The target was a bacterial methylmalonyl-CoA epimerase.

Target sequence: MVKKVDHIAIAVKDIEQATTFYKQLGLDVSAVEEVPDQKVRVAFIPIGETHIELVEPMSKDSPISAFLEKRGEGLHHICLETDQIDHTVEHLQEQGVRMIDKSPRTGSRQTRIAFVHPKANAGVLTELVEHPDDKQSH

Starting nanobody, numbered sequentially along the chain: EVQLVESGGGLVQTGGSLRLSCTASGSILNFIFMGWYRQVPGTQYELVAGIINPVGTSYEDSVKGRFTISRDNAKNTLYLQMNSLKPEDTGMYYCAGILTKNLDDSWGQGTQVTVSS

Here is the predicted structure of the unmutated complex.
């Protein structure tokens, strides 16, 4: 069962310019972090139990530079949290949903993840995530 | 129209290593997703490792810690470094991706990996 939006990632040309709108709404914006492996800079904007990620390319050879060239600034992907990723993925496949992942796999920080093909959701790359529980698992 | 060509498959003994390469006819930065799939004859395709730009990399549980996906943007090449190979890793390995512009799938022709006991 999907519980909430985990995060929304937005590709931008300039994080400082893009944060202006969120600051005018009264939201907090994190310090800019570099992610050299992906050749991007990111800033996070927490909103309740979710957050917005602003993603800016570090260089011309970043895949975000290519994204900006081909699609412009805007939504890159959304991530939805489920507490039952195995059931969620199985159910989507039974309903004929195009999946990138036919079964969940290990993501970062011990998460379990699965990607939905963007053509299944109006051109939006959609990630499903199940966060690891603490030691209270049955 | 972007073409993907795999190479680097072959026969290797258990415990050995192989490095698969996937060269694109255009820039690999034009893919929102690229990954390696494998298929044992008579089975479904299994995503082994993937890069979703810029979200990061992910791996099938059975290969985590043994396989590493990477890319060389200047050479427009995606790699799969396969270490500590097991007979269960035997199969046809395909490079595939989803183009950012139109979200079409692109697949290579495959390269055979055979791991002997």
């Amino acid at each position: 069962m999907v519980k909430k939006v985990d995060h929304i990632a937005i590709a931008v040309k300039d994080i400082e310019q893009a944060t202006t709108f969120y600051k005018q709404l009264g939201l907090d914006v994190s310090a800019v972090e570099e992610v050299p492996d992906q050749k991007v800079r990111v800033a996070f904007i927490p909103i309740g139990e979710t957050h917005i990620e602003l993603v800016e390319p570090m260089s011309k050879d970043s895949p975000i530079s290519a994204f900006l060239e081909k699609r412009g600034e805007g939504l890159h992907h959304i991530c939805l949290e489920t507490d039952q990723i195995d059931h969620t993925v199985e159910h989507l496949q039974e309903q004929g949903v195009r999946m990138i992942d036919k079964s969940p796999r290990t993501g970062s920080r011990q998460t379990r993840i699965a990607f939905v093909h963007p053509k299944a959701n109006a051109g939006v790359l959609t990630e499903l995530v199940e966060h690891p529980d603490d030691k209270q698992s049955h | 129209e972007v073409q993907l060509v795999e190479s680097g498959g072959g026969l290797v003994q258990t415990g050995g290593s192989l490095r698969l390469s996937c060269t694109a006819s255009g820039s690999i930065l034009n893919f929102i997703f690229m990954g390696w799939y494998r298929q044992v004859p008579g089975t479904q395709y299994e995503l082994v490792a993937g890069i979703i730009n810029p979200v990061g990399t992910s791996y099938e549980d059975s290969v985590k810690g043994r396989f590493t996906i990477s890319r060389d943007n200047a050479k427009n090449t995606l790699y799969l470094q396969m270490n500590s190979l097991k007979p269960e890793d035997t199969g046809m390995y395909y490079c595939a991706g989803i183009l950012t512009k139109n979200l079409d799938d692109s697949w290579g022709q495959g390269t055979q990996v055979t791991v002997s006991s």

All structures and outcomes described here were computed rather than measured, so every statement about binding is a prediction.

The first mutant, Asn102Arg, was expected to be a weaker binder than the starting design. In the binder's CDR3, Asn102 had only grazed target Lys119, and with arginine no reliable complex could be modelled. A positive charge near that lysine may have been unfavorable, but there were no new contacts to check this against.

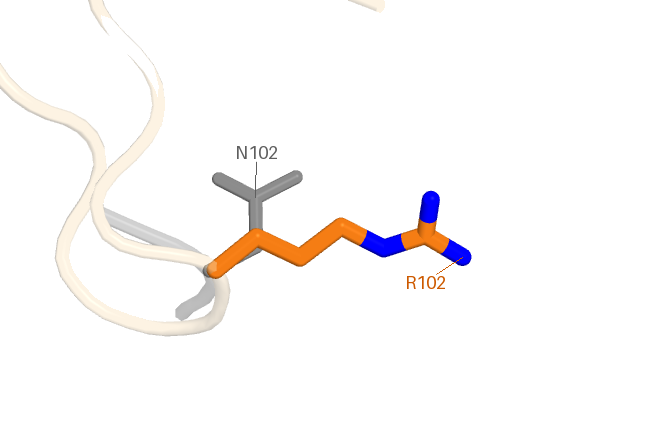
Asn102Arg, with the old side chain in gray and the new one in orange; target residues, blue in the close-ups, are too distant to appear here. These views use one predicted model apiece and draw its polar contacts as dashes; the text follows the consensus of the predictions, so the two can differ.

Asn30Thr/Asn102Pro also gave a design expected to bind more weakly. Asn30 in CDR1 had lain at the fringe of target Ala66 and Lys70, and Asn102 at the fringe of Lys119. The mutant could not be placed on the target with confidence. Proline may have restricted the CDR3 backbone, although the two substitutions could not be judged separately.

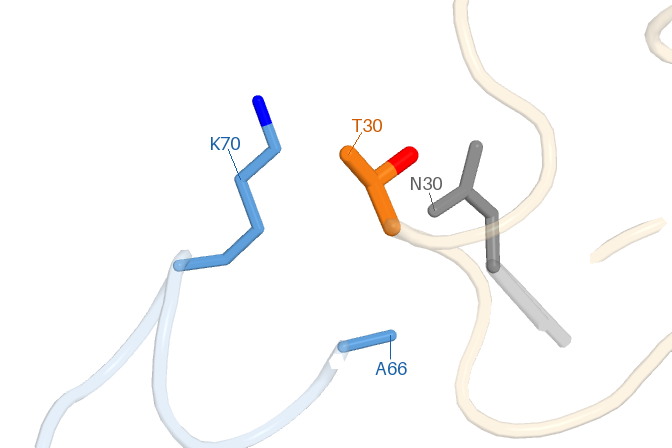
Asn30Thr beside target Ala66 and Lys70.

Leu103Val left the expected binding essentially unchanged. Leu103 in CDR3 had rested against target Pro118, Lys119 and Gly123. The shorter valine kept Pro118 and Lys119 but no longer reached Gly123, while binder Asn53 gained a hydrogen bond to the backbone of target Gln38. The full length of leucine appeared dispensable, and the starting design was retained.

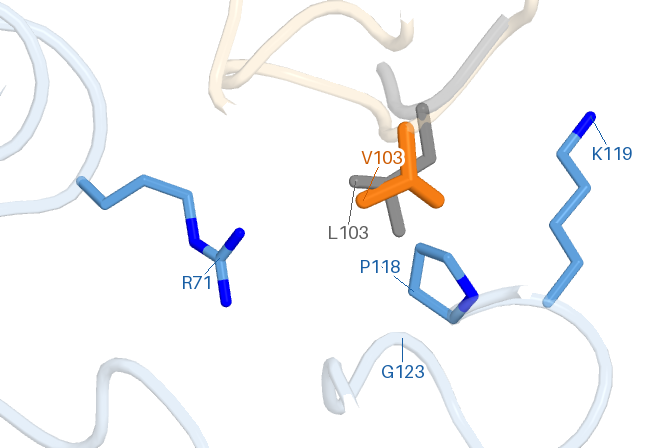
Leu103Val with target Arg71, Pro118, Lys119 and Gly123.

A far weaker binder was expected from Ile98Val/Asp105Glu, both in CDR3. Ile98 had packed against target Ile100, His117 and Pro118, while Asp105 had formed a salt bridge with target Arg98 and a hydrogen bond with His117. The mutant yielded no dependable binding geometry. Both substitutions preserved chemical character but altered length, suggesting that at least one of these positions required a close fit.

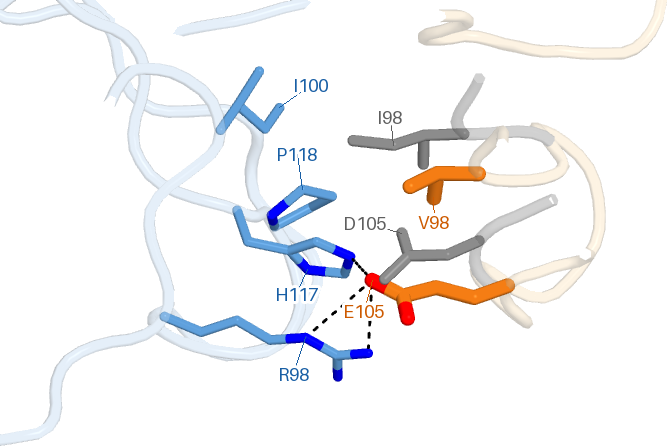
Ile98Val/Asp105Glu with target Arg98, Ile100, His117 and Pro118.

Leu103Asn was expected to be a stronger binder and became the best design so far. Like leucine, asparagine lay against target Pro118 and Lys119, but it replaced the packing on Gly123 with a hydrogen bond to that residue's backbone. Binder Thr100 lost its packing against target Arg71. An amide of roughly leucine's size may have suited this site because it could fill similar space while also pairing with polar groups.

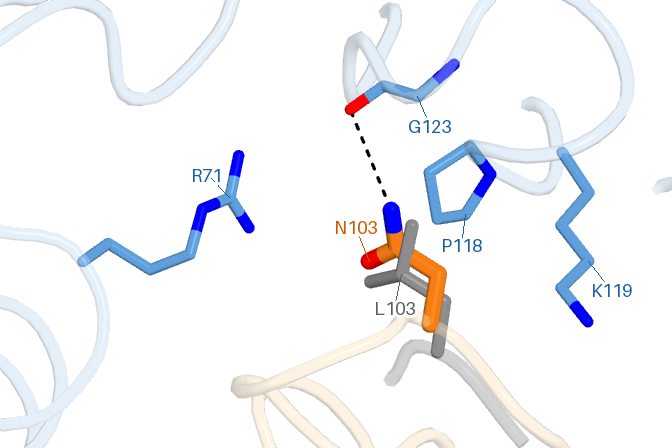
Leu103Asn with target Arg71, Pro118, Lys119 and Gly123.

Adding Thr100Val/Asp105Ser to that design produced what was expected to be a weaker binder. Valine kept the CDR3 threonine's contact with target Phe67 and its backbone hydrogen bond to Arg71, and also reached Lys70. Ser105 still hydrogen-bonded to target His117 but could not replace the salt bridge to Arg98. Elsewhere, binder Pro54 shifted from target Ile64 toward Val55 and His77, and binder Asn73 gained a hydrogen bond to the backbone of target Asp61. The lost charge pair was a plausible cause, though neither substitution was tested alone.

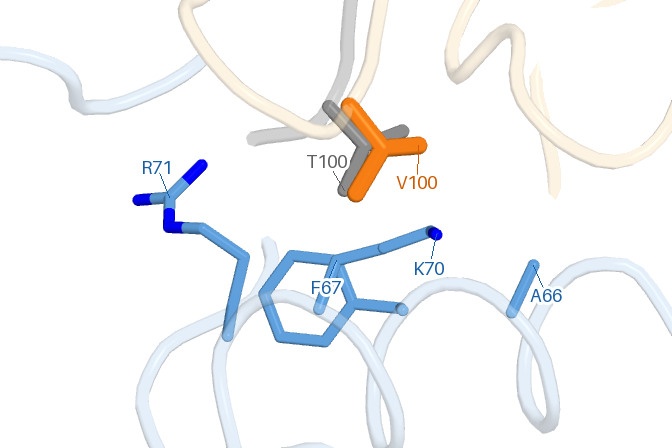
Thr100Val with target Ala66, Phe67, Lys70 and Arg71.

Ser58Tyr was expected to bind about as well as the best design so far. Ser58 in CDR2 had contacted target Arg105, and the tyrosine ring extended this contact to Phe115. Binder Pro54 also came up against target Val55. The added packing brought no clear benefit, and the substitution was not kept at this stage.

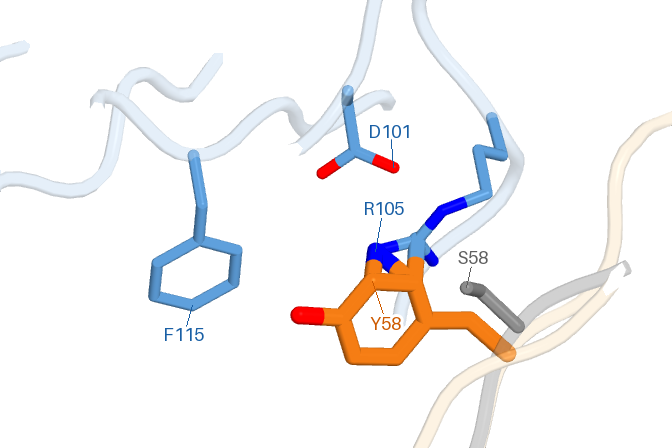
Ser58Tyr with target Asp101, Arg105 and Phe115.

With Thr100His, the design was expected to be a much weaker binder. The threonine had sat against target Phe67, with its backbone hydrogen-bonded to Arg71, whereas the histidine mutant had no credible placement. A broad, polar ring may have fitted poorly against this target helix.

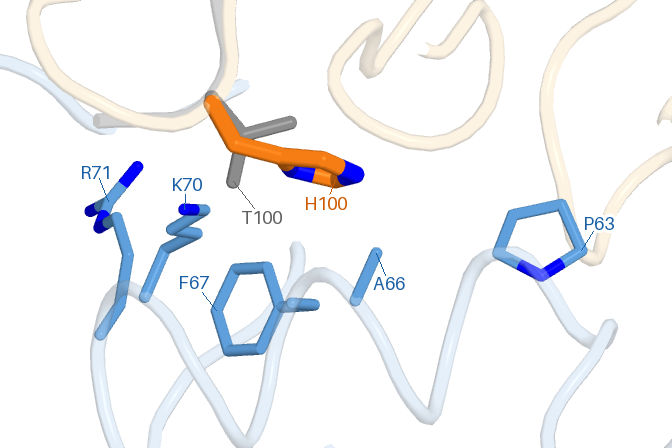
Thr100His with target Pro63, Ala66, Phe67, Lys70 and Arg71.

Pro54Gly gave an expected stronger binder and was carried forward alongside Leu103Asn. In CDR2, Pro54 had packed against target Val40 and Ile64 and made a backbone hydrogen bond to Gln38. Glycine only brushed Gln38, Pro63, Ile64 and His76. Binder Thr100 gained contact with target Lys70, and binder Leu29 lost contact with target Asp61. These contacts did not explain the improvement, but removing the rigid proline ring may have let the loop settle more comfortably.

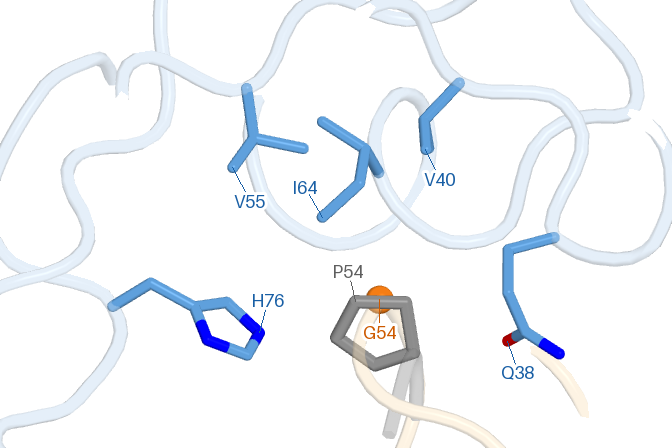
Pro54Gly with target Gln38, Val40, Val55, Ile64 and His76.

Ile32Tyr/Asn53Leu was expected to bind far more weakly than the new best design so far. Ile32 in CDR1 had packed against target Phe67 and Leu125, and tyrosine retained only Leu125. Asn53 in CDR2 had rested on target Pro63 and made a backbone hydrogen bond to His76; leucine lost that bond and scarcely reached Pro63. Binder Gly56 also lost its backbone hydrogen bond to target Gln38, although binder Asn30 gained a hydrogen bond to Lys70. Both loops seemed less well seated, and the loss could not be assigned to either substitution.

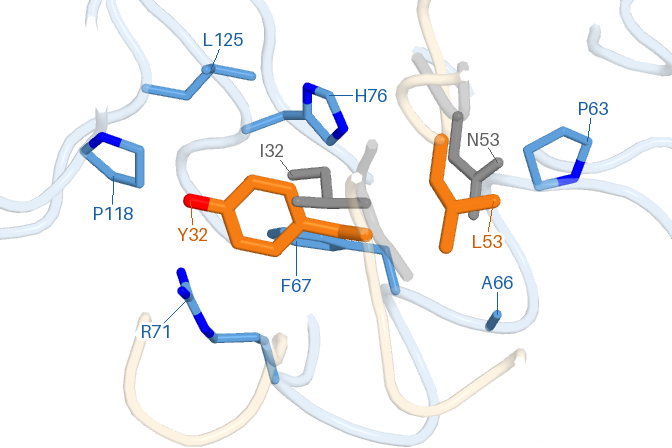
Ile32Tyr/Asn53Leu with target residues including Pro63, Phe67, His76 and Leu125.

Asn53Tyr on its own was expected to be a weaker binder. Tyrosine preserved both the contact with target Pro63 and the backbone hydrogen bond to His76. Binder Leu29 regained target Asp61, and the binder's framework Arg71 met target Pro63. However, the bond from binder Gly56 to target Gln38 was again absent, suggesting that a larger side chain at position 53 disturbed the rest of CDR2.

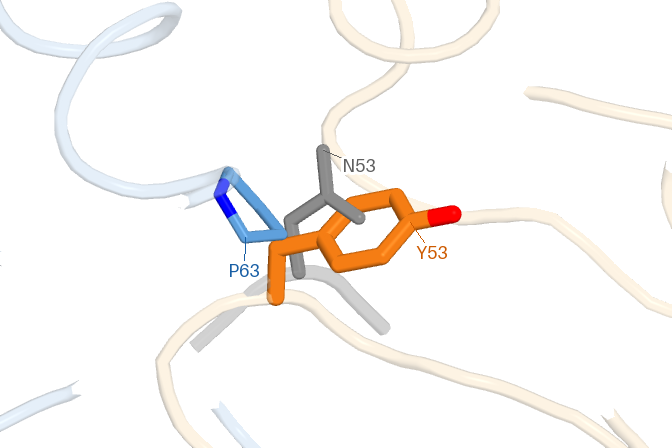
Asn53Tyr next to target Pro63.

Weaker binding was also expected for Asn103Ile. Both side chains packed against target Pro118 and Lys119, and the earlier hydrogen bond to Gly123 was not seen with either, so the contacts did not account for the difference. The result nevertheless agreed with a preference for asparagine over the aliphatic residues tried here.

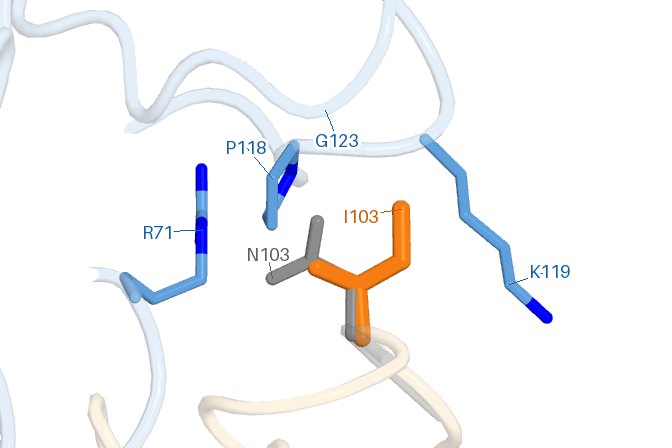
Asn103Ile with target Arg71, Pro118, Lys119 and Gly123.

The Asn53Tyr/Asn102Val mutant was expected to be a far weaker binder. No trustworthy complex emerged to compare with the contacts of Asn53 to target Pro63 and His76, or the slight contact of Asn102 with Lys119. Because Asn53Tyr alone had cost less, Asn102Val probably added to the loss. Asn102 may have mattered more for the shape of CDR3 than for direct contact.

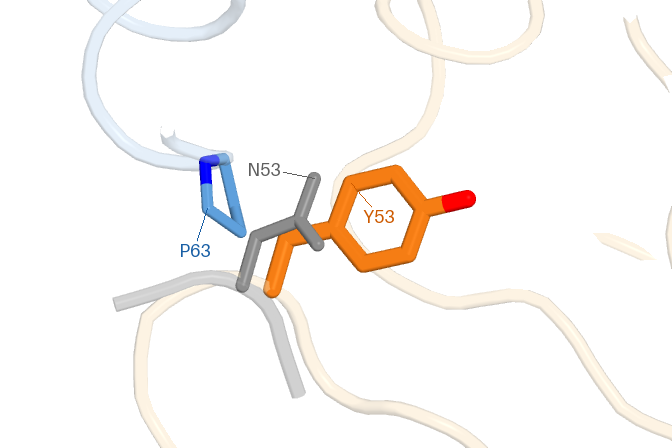
Asn53Tyr, from the double mutant, next to target Pro63.

Ser58Tyr/Thr100Ile was expected to be a stronger binder, and both substitutions entered the best design so far. Tyr58 gave up serine's hydrogen bond to target Arg105 but packed against Arg105, Ile113 and Phe115. Binder Ile100 kept the backbone hydrogen bond to target Arg71 and the contacts with Phe67 and Lys70, trading packing on Arg71 for Ala66. Binder Asn53 gained a hydrogen bond to the backbone of target Pro63. Broader nonpolar contact at both sites was a reasonable explanation. Ser58Tyr had been neutral before Pro54Gly was introduced, but Thr100Ile was not tested alone, so the gain could be credited only to the pair.

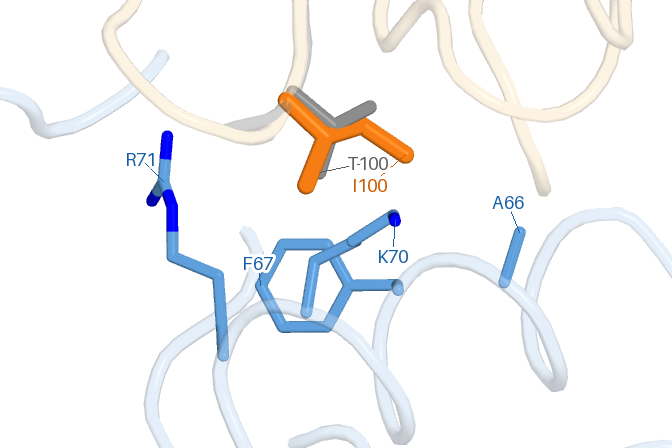
Thr100Ile with target Ala66, Phe67, Lys70 and Arg71.

Val55Ile made no appreciable difference to expected binding and was not adopted. Binder Val55 in CDR2 had lightly touched target Gln38, His76 and His77, whereas isoleucine packed against His76, His77 and Phe115. The site apparently had room for the extra methyl group without rewarding it.

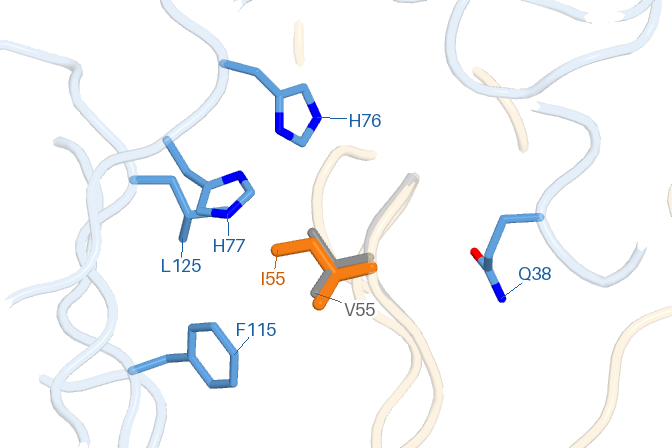
Val55Ile with target Gln38, His76, His77, Phe115 and Leu125.

The best design overall was therefore Pro54Gly/Ser58Tyr/Thr100Ile/Leu103Asn. It was expected to be a far stronger binder than the starting nanobody, although its modelled interface was only moderately certain.

Final sequence: EVQLVESGGGLVQTGGSLRLSCTASGSILNFIFMGWYRQVPGTQYELVAGIINGVGTYYEDSVKGRFTISRDNAKNTLYLQMNSLKPEDTGMYYCAGILIKNNDDSWGQGTQVTVSS

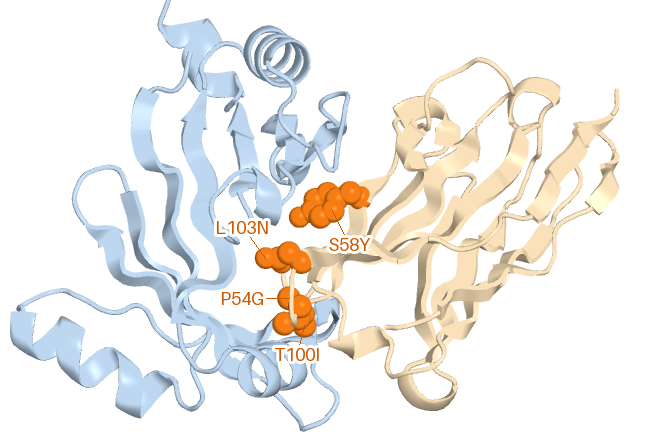
The whole final complex, with the target in pale blue, the binder in pale orange and the side chains that differ from the start as orange spheres.

The predictions favored a binder that covered the target's nonpolar patches with closely fitting side chains and paired acids with the nearby basic residues. In CDR3, Ile98 lay against target Ile100, His117 and Pro118, and binder Ile100 against Ala66, Phe67 and Lys70. Asp104 and Asp105 formed salt bridges with target Lys119 and Arg98, respectively. Position 103 did best with a polar amide, which in the final model hydrogen-bonded to target Arg71.

In CDR2, the favored residues were a compact, polar Asn53 beside target Pro63 and His76, a flexible Gly54, and, together with binder Ile100, an aromatic Tyr58 across target Arg105, Ile113 and Phe115. In CDR1, Ile32 supplied aliphatic packing against target Phe67, His76 and Leu125.

The predictions argued against tyrosine at binder position 53, histidine at 100 and a return to an aliphatic residue at 103. They also disfavored replacing Asn102 and, on evidence from double mutants only, altering Ile32, Ile98 or Asp105. Added contact alone, as at position 55, did not ensure stronger predicted binding.